# Fitting an antibody to a START-like domain

How do we grip a surface where tryptophans sit among charged side chains? The rings call for nonpolar cover, while the charges need partners or water. That is the problem at this site on a START-like domain-containing protein from Prevotellaceae.

Here is the target: MEKNKITVEHLLNSTSKNIIWQLIGTDSGLQKWIADSVTLDGDQLTCAWGDAHRHHEVRMATVSVIEKYGRIRWSWDDETDGSYVEIRMEKCSLTGGYMLSVTDFTDDGDKDWLEDIWTSNFERLRRKCGV

And our starting antibody Fv: VH: QVQLVQSGAEVKKPGSSVKVSCKASGYSISSADLSWVRQAPGQGLEWMGRINKDLVTANYAQKFQGRVTITADKSTSTAYMELSSLRSEDTAVYYCAREFIIRKYMRILTYWGQGTTVTVSS VL: QSVLTQPPSASGTPGQRVTISCSGSSSDTGFFYINWYQQLPGTAPKLLIYDNDLRPRGVPDRFSGSKSGTSASLAISGLQSEDEADYYCAAFDSSLNTFVFGGGIKLTVL

Here is the predicted structure of the unmutated complex.
């Protein structure tokens, strides 16, 4: 299946690189907005959704890049087509604030919806974490 | 962009069958699962089944098993839902809706057809 | 199949905040990620909230969703006359590979 790359950008209110990196580049930070539980052990990223004592979903990924104050990239272990997720932070020279960008992959007909999901995830980040 | 356009309203007699079409445009019909949902007058939404994006495998809600057949034709970009042995209780608006998989245990119905009214009466 | 239960109706006045509820009736509903669909009279349903609390592009921020345990809520602040519609909570049941809908709640704006 051939997939399309998408990129979604989101301007943050926060000017603190330490706060932003904590939210995108650590398991405890990702746990606040990406999944209900996140564990990073070496290069193994484990995401879980739902109740740990009942039925829950677990999805595992391999992290290929961690650049502190820059980006994190992982590939889901259940995807074998070279797809990845990358979250990058960059300081905007004009505003002094930070821009987040995400790269992800999906099928042709799903591009608008994957972009919408990441936009909504960034709104969740702002709402829950104040950034 | 993505659009689902359904066939027109139908009036059927009890015991007959109806086949509703759903033409997809703006995406390849083989890139997403397509659901069928119905709504009887004054009632809620009821999921009937889907055709998988492989265009061969179908899944049906238990209530409709044995009476519903869902198929698709890639060459015309059209899916079909056929309901047999119609009864007055099958009077409803029938919708097709495109599925999107966020994760293994999380799917949504993103794009909906305009609906097809099927009236079953003697 | 899991059951999602909604009250049959609710009402509010323009400008009010109203909360529309959805509850699970089985132990498995605590694992569901709740979606909300709005159905205006005579139209197809429209996705309003997904993944418990995410809002699609184009849905006003006065709509918000939440979930705690087996209970989910849709809140509408600054209620407007055009919000008069049927609202359905819904989920994907991965064990049965089916979609489930609540019975729907008719919101009347007085």
């Amino acid at each position: 299946m051939e997939k399309n790359k998408i990129t979604v950008e989101h301007l943050l209110n926060s000017t603190s690189k330490n706060i932003i990196w904590q939210l995108i580049g650590t398991d405890s930070g990702l746990q606040k907005w990406i999944a209900d539980s996140v564990t990073l052990d070496g290069d193994q990223l484990t995401c879980a959704w739902g109740d740990a004592h009942r039925h829950h979903e677990v999805r595992m990924a391999t992290v290929s890049v961690i650049e502190k104050y820059g980006r994190i990239r992982w590939s889901w272990d259940d995807e074998t087509d070279g797809s990845y997720v990358e979250i990058r932070m960059e300081k905007c020279s004009l505003t002094g604030g930070y821009m987040l960008s995400v790269t992800d992959f999906t099928d042709d007909g799903d591009k608008d919806w994957l972009e919408d999901i990441w936009t909504s995830n960034f709104e969740r980040l702002r709402r829950k974490c104040g950034v | 962009q993505v659009q689902l356009v359904q066939s027109g309203a139908e009036v059927k007699k009890p015991g007959s069958s109806v086949k509703v079409s759903c033409k997809a445009s703006g995406y390849s019909i083989s890139s997403a699962d397509l659901s069928w949902v119905r709504q009887a007058p004054g009632q809620g939404l009821e999921w009937m089944g889907r055709i998988n994006k492989d265009l061969v495998t179908a899944n049906y809600a238990q209530k409709f098993q044995g009476r519903v057949t869902i198929t698709a034709d890639k060459s015309t970009s059209t899916a079909y839902m056929e309901l047999s042995s119609l009864r007055s209780e099958d009077t409803a608006v029938y919708y097709c809706a495109r599925e999107f998989i966020i994760r293994k245990y999380m799917r949504i119905l993103t794009y909906w057809g305009q609906g097809t009214t099927v009236t079953v009466s003697s | 199949q899991s059951v999602l239960t909604q009250p049959p109706s609710a009402s509010g006045t323009p400008g009010q905040r109203v909360t529309i509820s959805c509850s699970g009736s089985s132990s498995d509903t605590g694992f569901f990620y709740i979606n909300w669909y709005q159905q205006l009279p005579g139209t197809a349903p429209k996705l309003l909230i997904y993944d418990n609390d995410l809002r699609p592009r184009g849905v006003p921020d006065r709509f918000s969703g939440s979930k705690s345990g087996t209970s989910a809520s849709l809140a509408i602040s600054g209620l407007q006359s055009e919000d008069e519609a049927d609202y359905y909570c819904a989920a994907f049941d991965s064990s049965l590979n089916t979609f489930v809908f609540g019975g729907g709640i008719k919101l009347t704006v007085l």

Every structure and binding effect here is computed by a prediction model, not measured in a laboratory. Numbering is sequential along each chain. Antibody residues carry HC or LC, for heavy or light chain; unprefixed residues are the target's.

At the outset, both chains surround W113, the third heavy loop meets the strand residue E57, and the second light loop pairs with helical charges. Each candidate is built on the current lead, our best design so far.

## HC K53Y and LC Y33G

With HC K53Y and LC Y33G, the binder is predicted to hold the target about as firmly. HC K53 only grazes D107, but LC Y33 rests against W49 and hydrogen-bonds to the W49 and G50 backbones. Neither replacement makes steady contact. A new salt bridge from LC R55 to E123 may compensate. We keep the starting design.

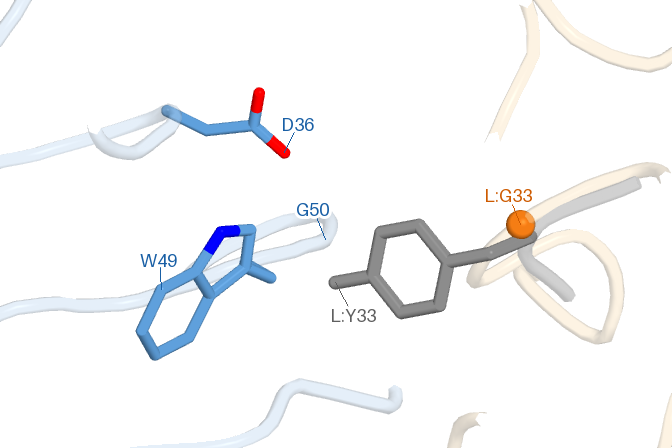
LC Y33G near D36, W49 and G50, with the old side chain gray, the new orange and target residues blue. Throughout, dashed lines are the polar contacts of just the one model drawn; the discussion ignores those that don't recur across predictions.

## HC R103H and LC F31Q

The candidate carrying HC R103H and LC F31Q is a far weaker predicted binder. HC R103 lies against W49 and forms a salt bridge with E57, while LC F31 touches D51, R54 and H55. Disrupting either could hurt, but the candidate cannot be placed reliably, so its contacts are unknown.

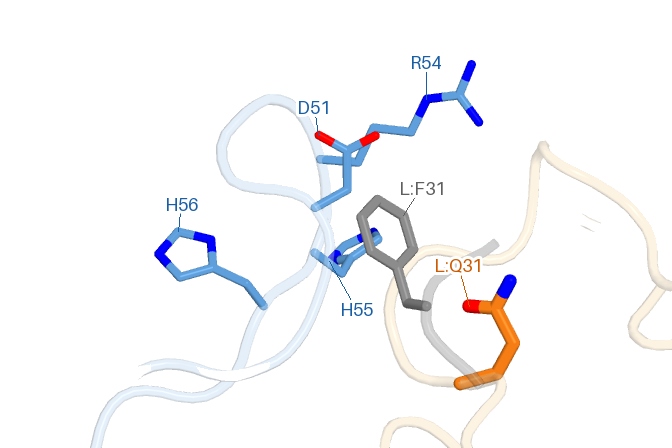
LC F31Q laid onto the earlier pose, beside D51, R54, H55 and H56.

## HC F100H and HC R103W

Next come HC F100H and HC R103W, and predicted affinity worsens. The histidine gains a hydrogen bond to D110 but loses I117. The tryptophan leaves W49 and E57 for W76 and W118, and neighbouring backbone bonds to E57 disappear. Lost nonpolar cover and a loosened loop are both plausible causes.

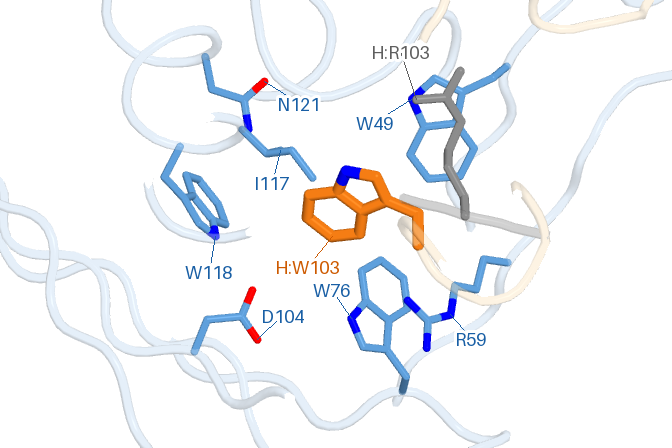
HC R103W among W49, R59, W76 and W118.

## LC D28E

Against the current lead, LC D28E is computed to be roughly equivalent, and we leave it behind. The longer acid brushes R54 instead of H55, probably too lightly to matter.

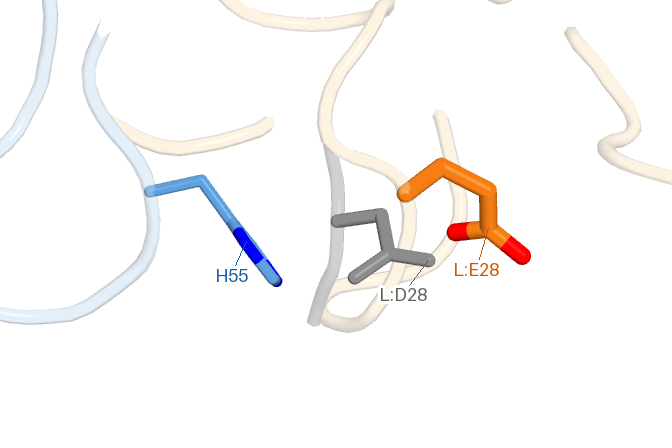
LC D28E beside H55.

## HC I102M and HC Y105N

The predicted affinity conferred by HC I102M and HC Y105N exceeds that of the current lead, so both go forward. Methionine still meets I117, and asparagine keeps the backbone bond to E57. Elsewhere, the heavy chain gains contacts with D108, while LC D53 loses its salt bridge to R124. Flexible methionine may fit better, but we cannot credit either replacement alone.

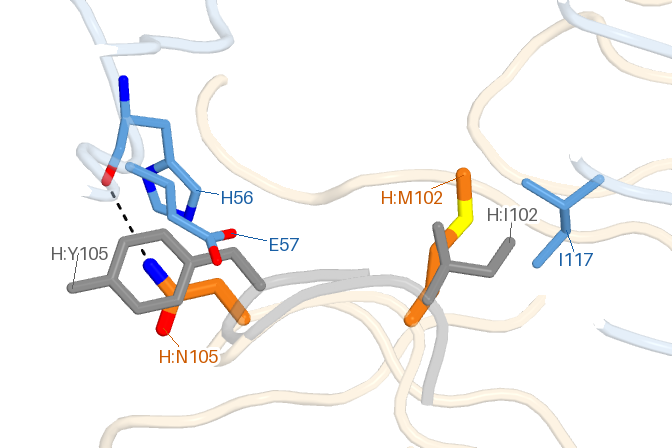
HC Y105N and HC I102M with H56, E57 and I117.

## HC N105F

Introduced into this binder, HC N105F has essentially no effect on modelled binding, and the lead stands. Both residues lie against E57 and bond to it through their backbone, which may explain the tolerance.

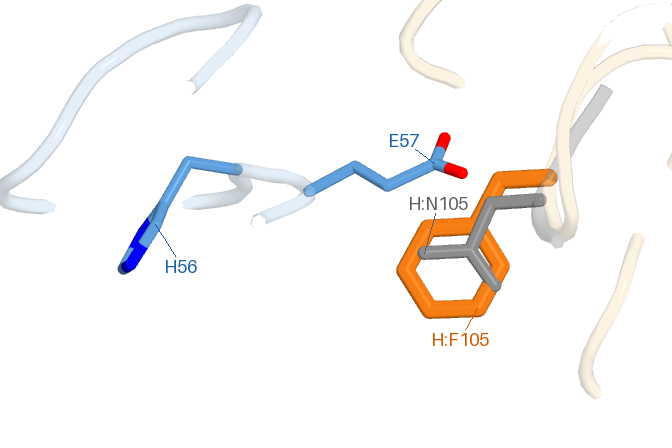
HC N105F beside H56 and E57.

## LC F32L

With LC F32L, the binder is expected to hold the target more firmly. Phenylalanine makes no lasting contact here, whereas leucine settles against H55 and H56. HC N105 and LC Y33 gain hydrogen bonds to E57, although some contacts around D108 go. The smaller side chain seems to let the first light loop seat better. This becomes the current lead.

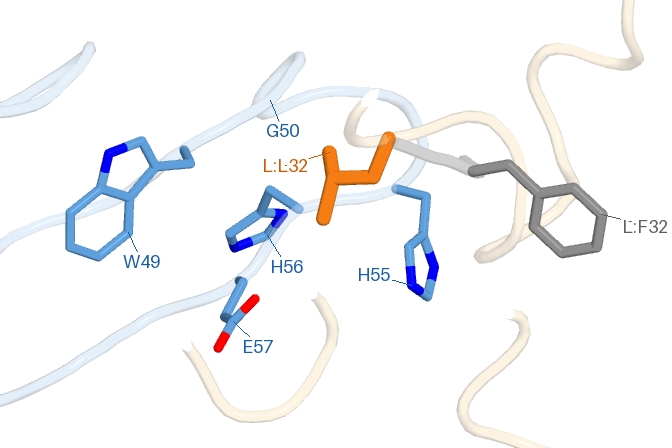
LC F32L with W49, H55, H56 and E57.

## HC K104G and LC Y50I

The candidate with HC K104G and LC Y50I is predicted to be neither clearly stronger nor weaker. Glycine loses the backbone bond to E57. Isoleucine, in the framework, keeps W113 but gives up I117 and the hydrogen bond to S120. The binder shifts, and new bonds from HC Y111 to G109 and W113 may offset the losses. Neither replacement is kept.

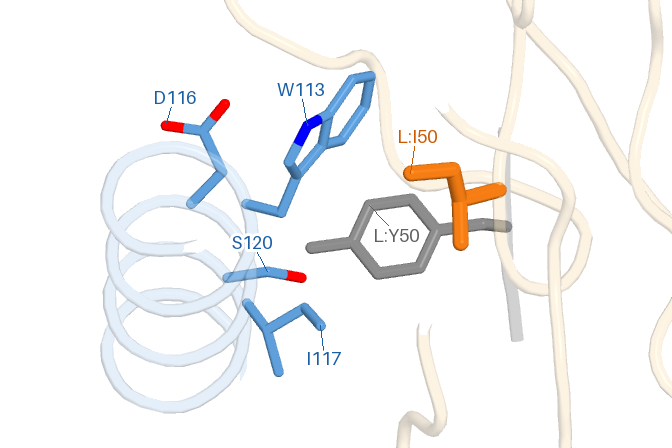
LC Y50I with W113, D116, I117 and S120.

## LC F31G

Now take LC F31G: predicted affinity falls. In this lead the phenylalanine has no stable target contact, and glycine merely skims D51 and H55. Yet LC L32 loses H56 and LC T29 loses H55, so perhaps the ring supports its own loop.

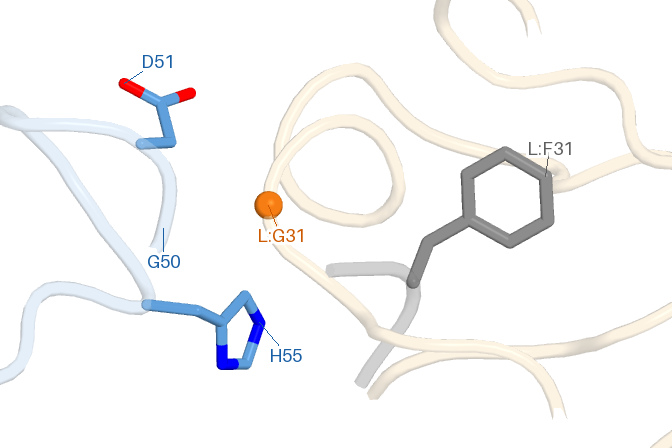
LC F31G near G50, D51 and H55, with the old binder laid onto the new pose.

## HC R103K and LC P56H

Compared with the current lead, HC R103K with LC P56H is computed to be far worse. Lysine still touches W49, and histidine still touches W113, so the contacts do not explain the drop. Arginine's flat head or proline's rigidity could matter, but we cannot separate them.

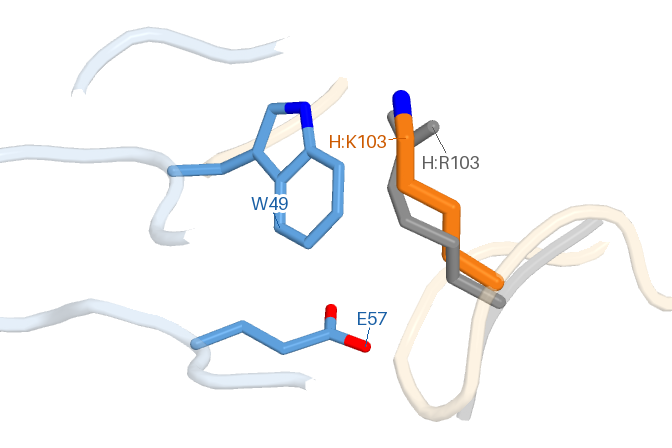
HC R103K beside W49 and E57.

## HC N105F and LC S94A

Modelled affinity with HC N105F and LC S94A surpasses the current lead's, and we keep both. Phenylalanine retains packing and the backbone bond with E57, but loses asparagine's side-chain bond. LC position 94 makes no steady contact either way, so the gain is unexplained. HC N105F alone is neutral in an earlier background, which does not establish that alanine is responsible here.

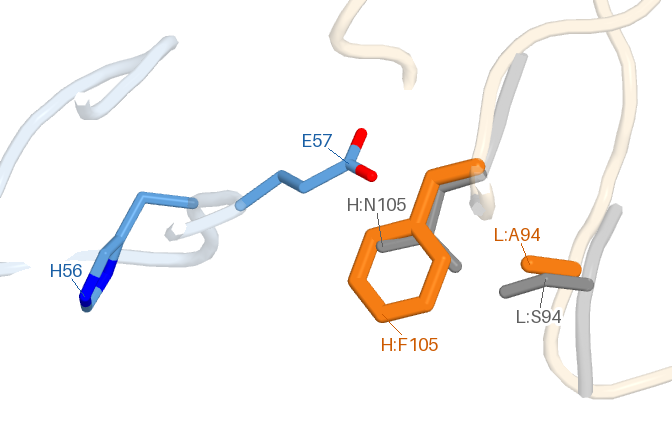
HC N105F and LC S94A, with H56 and E57.

## HC F105N and LC F31G

Introduced together, HC F105N and LC F31G impair predicted binding. Asparagine preserves the E57 contacts, and glycine only brushes G50, D51 and H55. LC L32 again loses H56, and LC Y33 loses its bond to E57, consistent with a disturbed light loop.

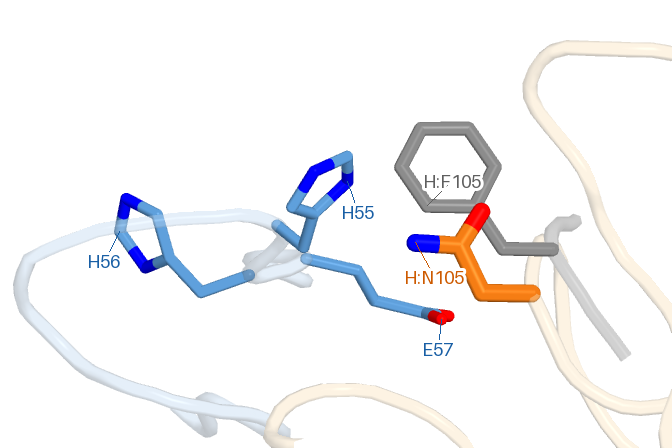
HC F105N beside H55, H56 and E57.

## LC F31G alone

With just LC F31G, the current lead is predicted to hold the target less firmly. Neither residue engages the target steadily, so direct contacts offer no explanation. The penalty needs no accompanying replacement, and may reflect glycine's extra flexibility.

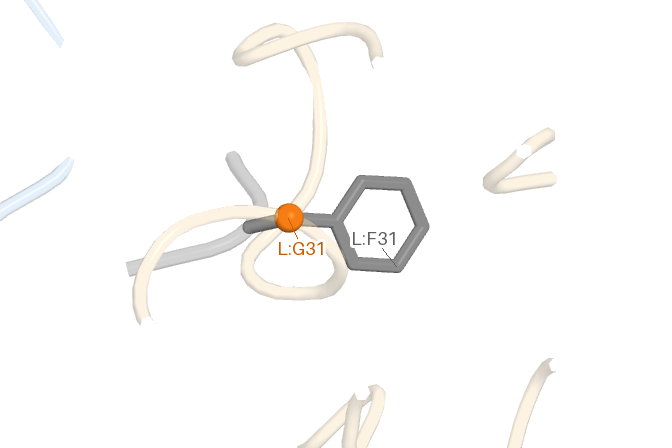
LC F31G, with no target residue close enough to draw.

## HC I101S and LC F92D

The candidate built with HC I101S and LC F92D is a much weaker binder in the prediction. Neither position has a lasting target contact before or after, yet the hydrogen bonds from HC R98 to G109 and LC R55 to S120 vanish. Polar replacements may undermine the antibody's internal packing.

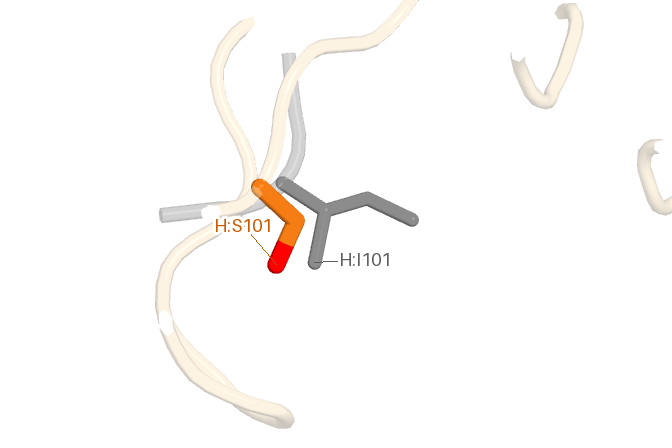
HC I101S, with no target residue close enough to draw.

## HC F105N and HC T110W

For HC F105N with HC T110W, computed affinity declines. Tryptophan extends threonine's contact with W113 to D116 and I117, while asparagine keeps only the backbone bond to E57. Contacts with D107, D108 and H56 are lost elsewhere. The added bulk may displace the binder, though its effect is not isolated.

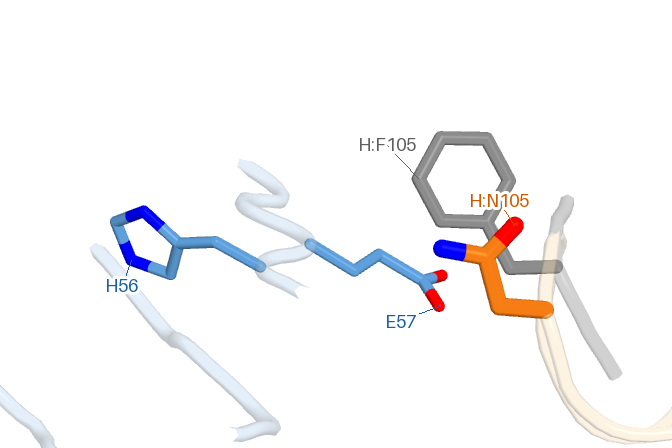
HC F105N beside H56 and E57.

## What this target wants

Our best design carries HC I102M, HC Y105F, LC F32L and LC S94A. It is predicted to bind far better than the start, with a confidently modelled interface.

Its sequence is: VH: QVQLVQSGAEVKKPGSSVKVSCKASGYSISSADLSWVRQAPGQGLEWMGRINKDLVTANYAQKFQGRVTITADKSTSTAYMELSSLRSEDTAVYYCAREFIMRKFMRILTYWGQGTTVTVSS VL: QSVLTQPPSASGTPGQRVTISCSGSSSDTGFLYINWYQQLPGTAPKLLIYDNDLRPRGVPDRFSGSKSGTSASLAISGLQSEDEADYYCAAFDASLNTFVFGGGIKLTVL

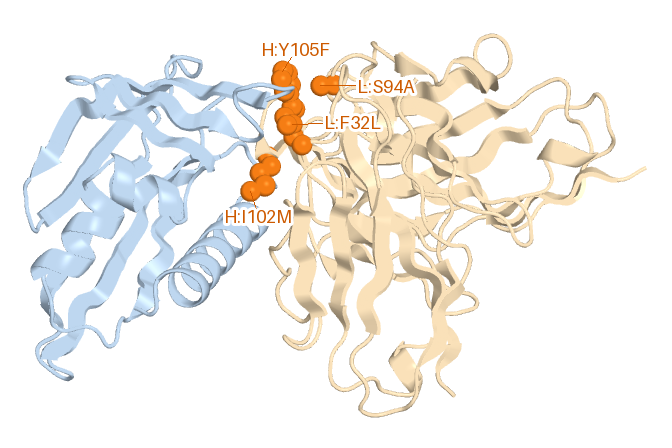
The whole complex, with the target pale blue, the binder pale orange and changed side chains as orange spheres.

The predictions favor largely nonpolar cover over W113 and I117, from HC F100 and LC Y50, with HC I108, HC T110, LC L47 and LC P56 also surrounding the tryptophan. Around that patch, charges pair up: HC K53 with D107, HC R98 with D110, LC R57 with D116, LC D51 with R124, and LC D53 with R124 and R127.

Along the strands, they favor HC R103 against W49, backbone bonds from the third heavy loop to E57, and leucine over phenylalanine at LC position 32, beside H56. HC position 105 maintains its backbone bond with aromatic or amide side chains.

They disfavor glycine at LC position 31. Paired replacements also suggest caution about changing HC R103, HC F100 or LC P56, enlarging HC T110, or making HC I101 and LC F92 polar. A side chain can matter to predicted binding even when it has no steady hold on the target.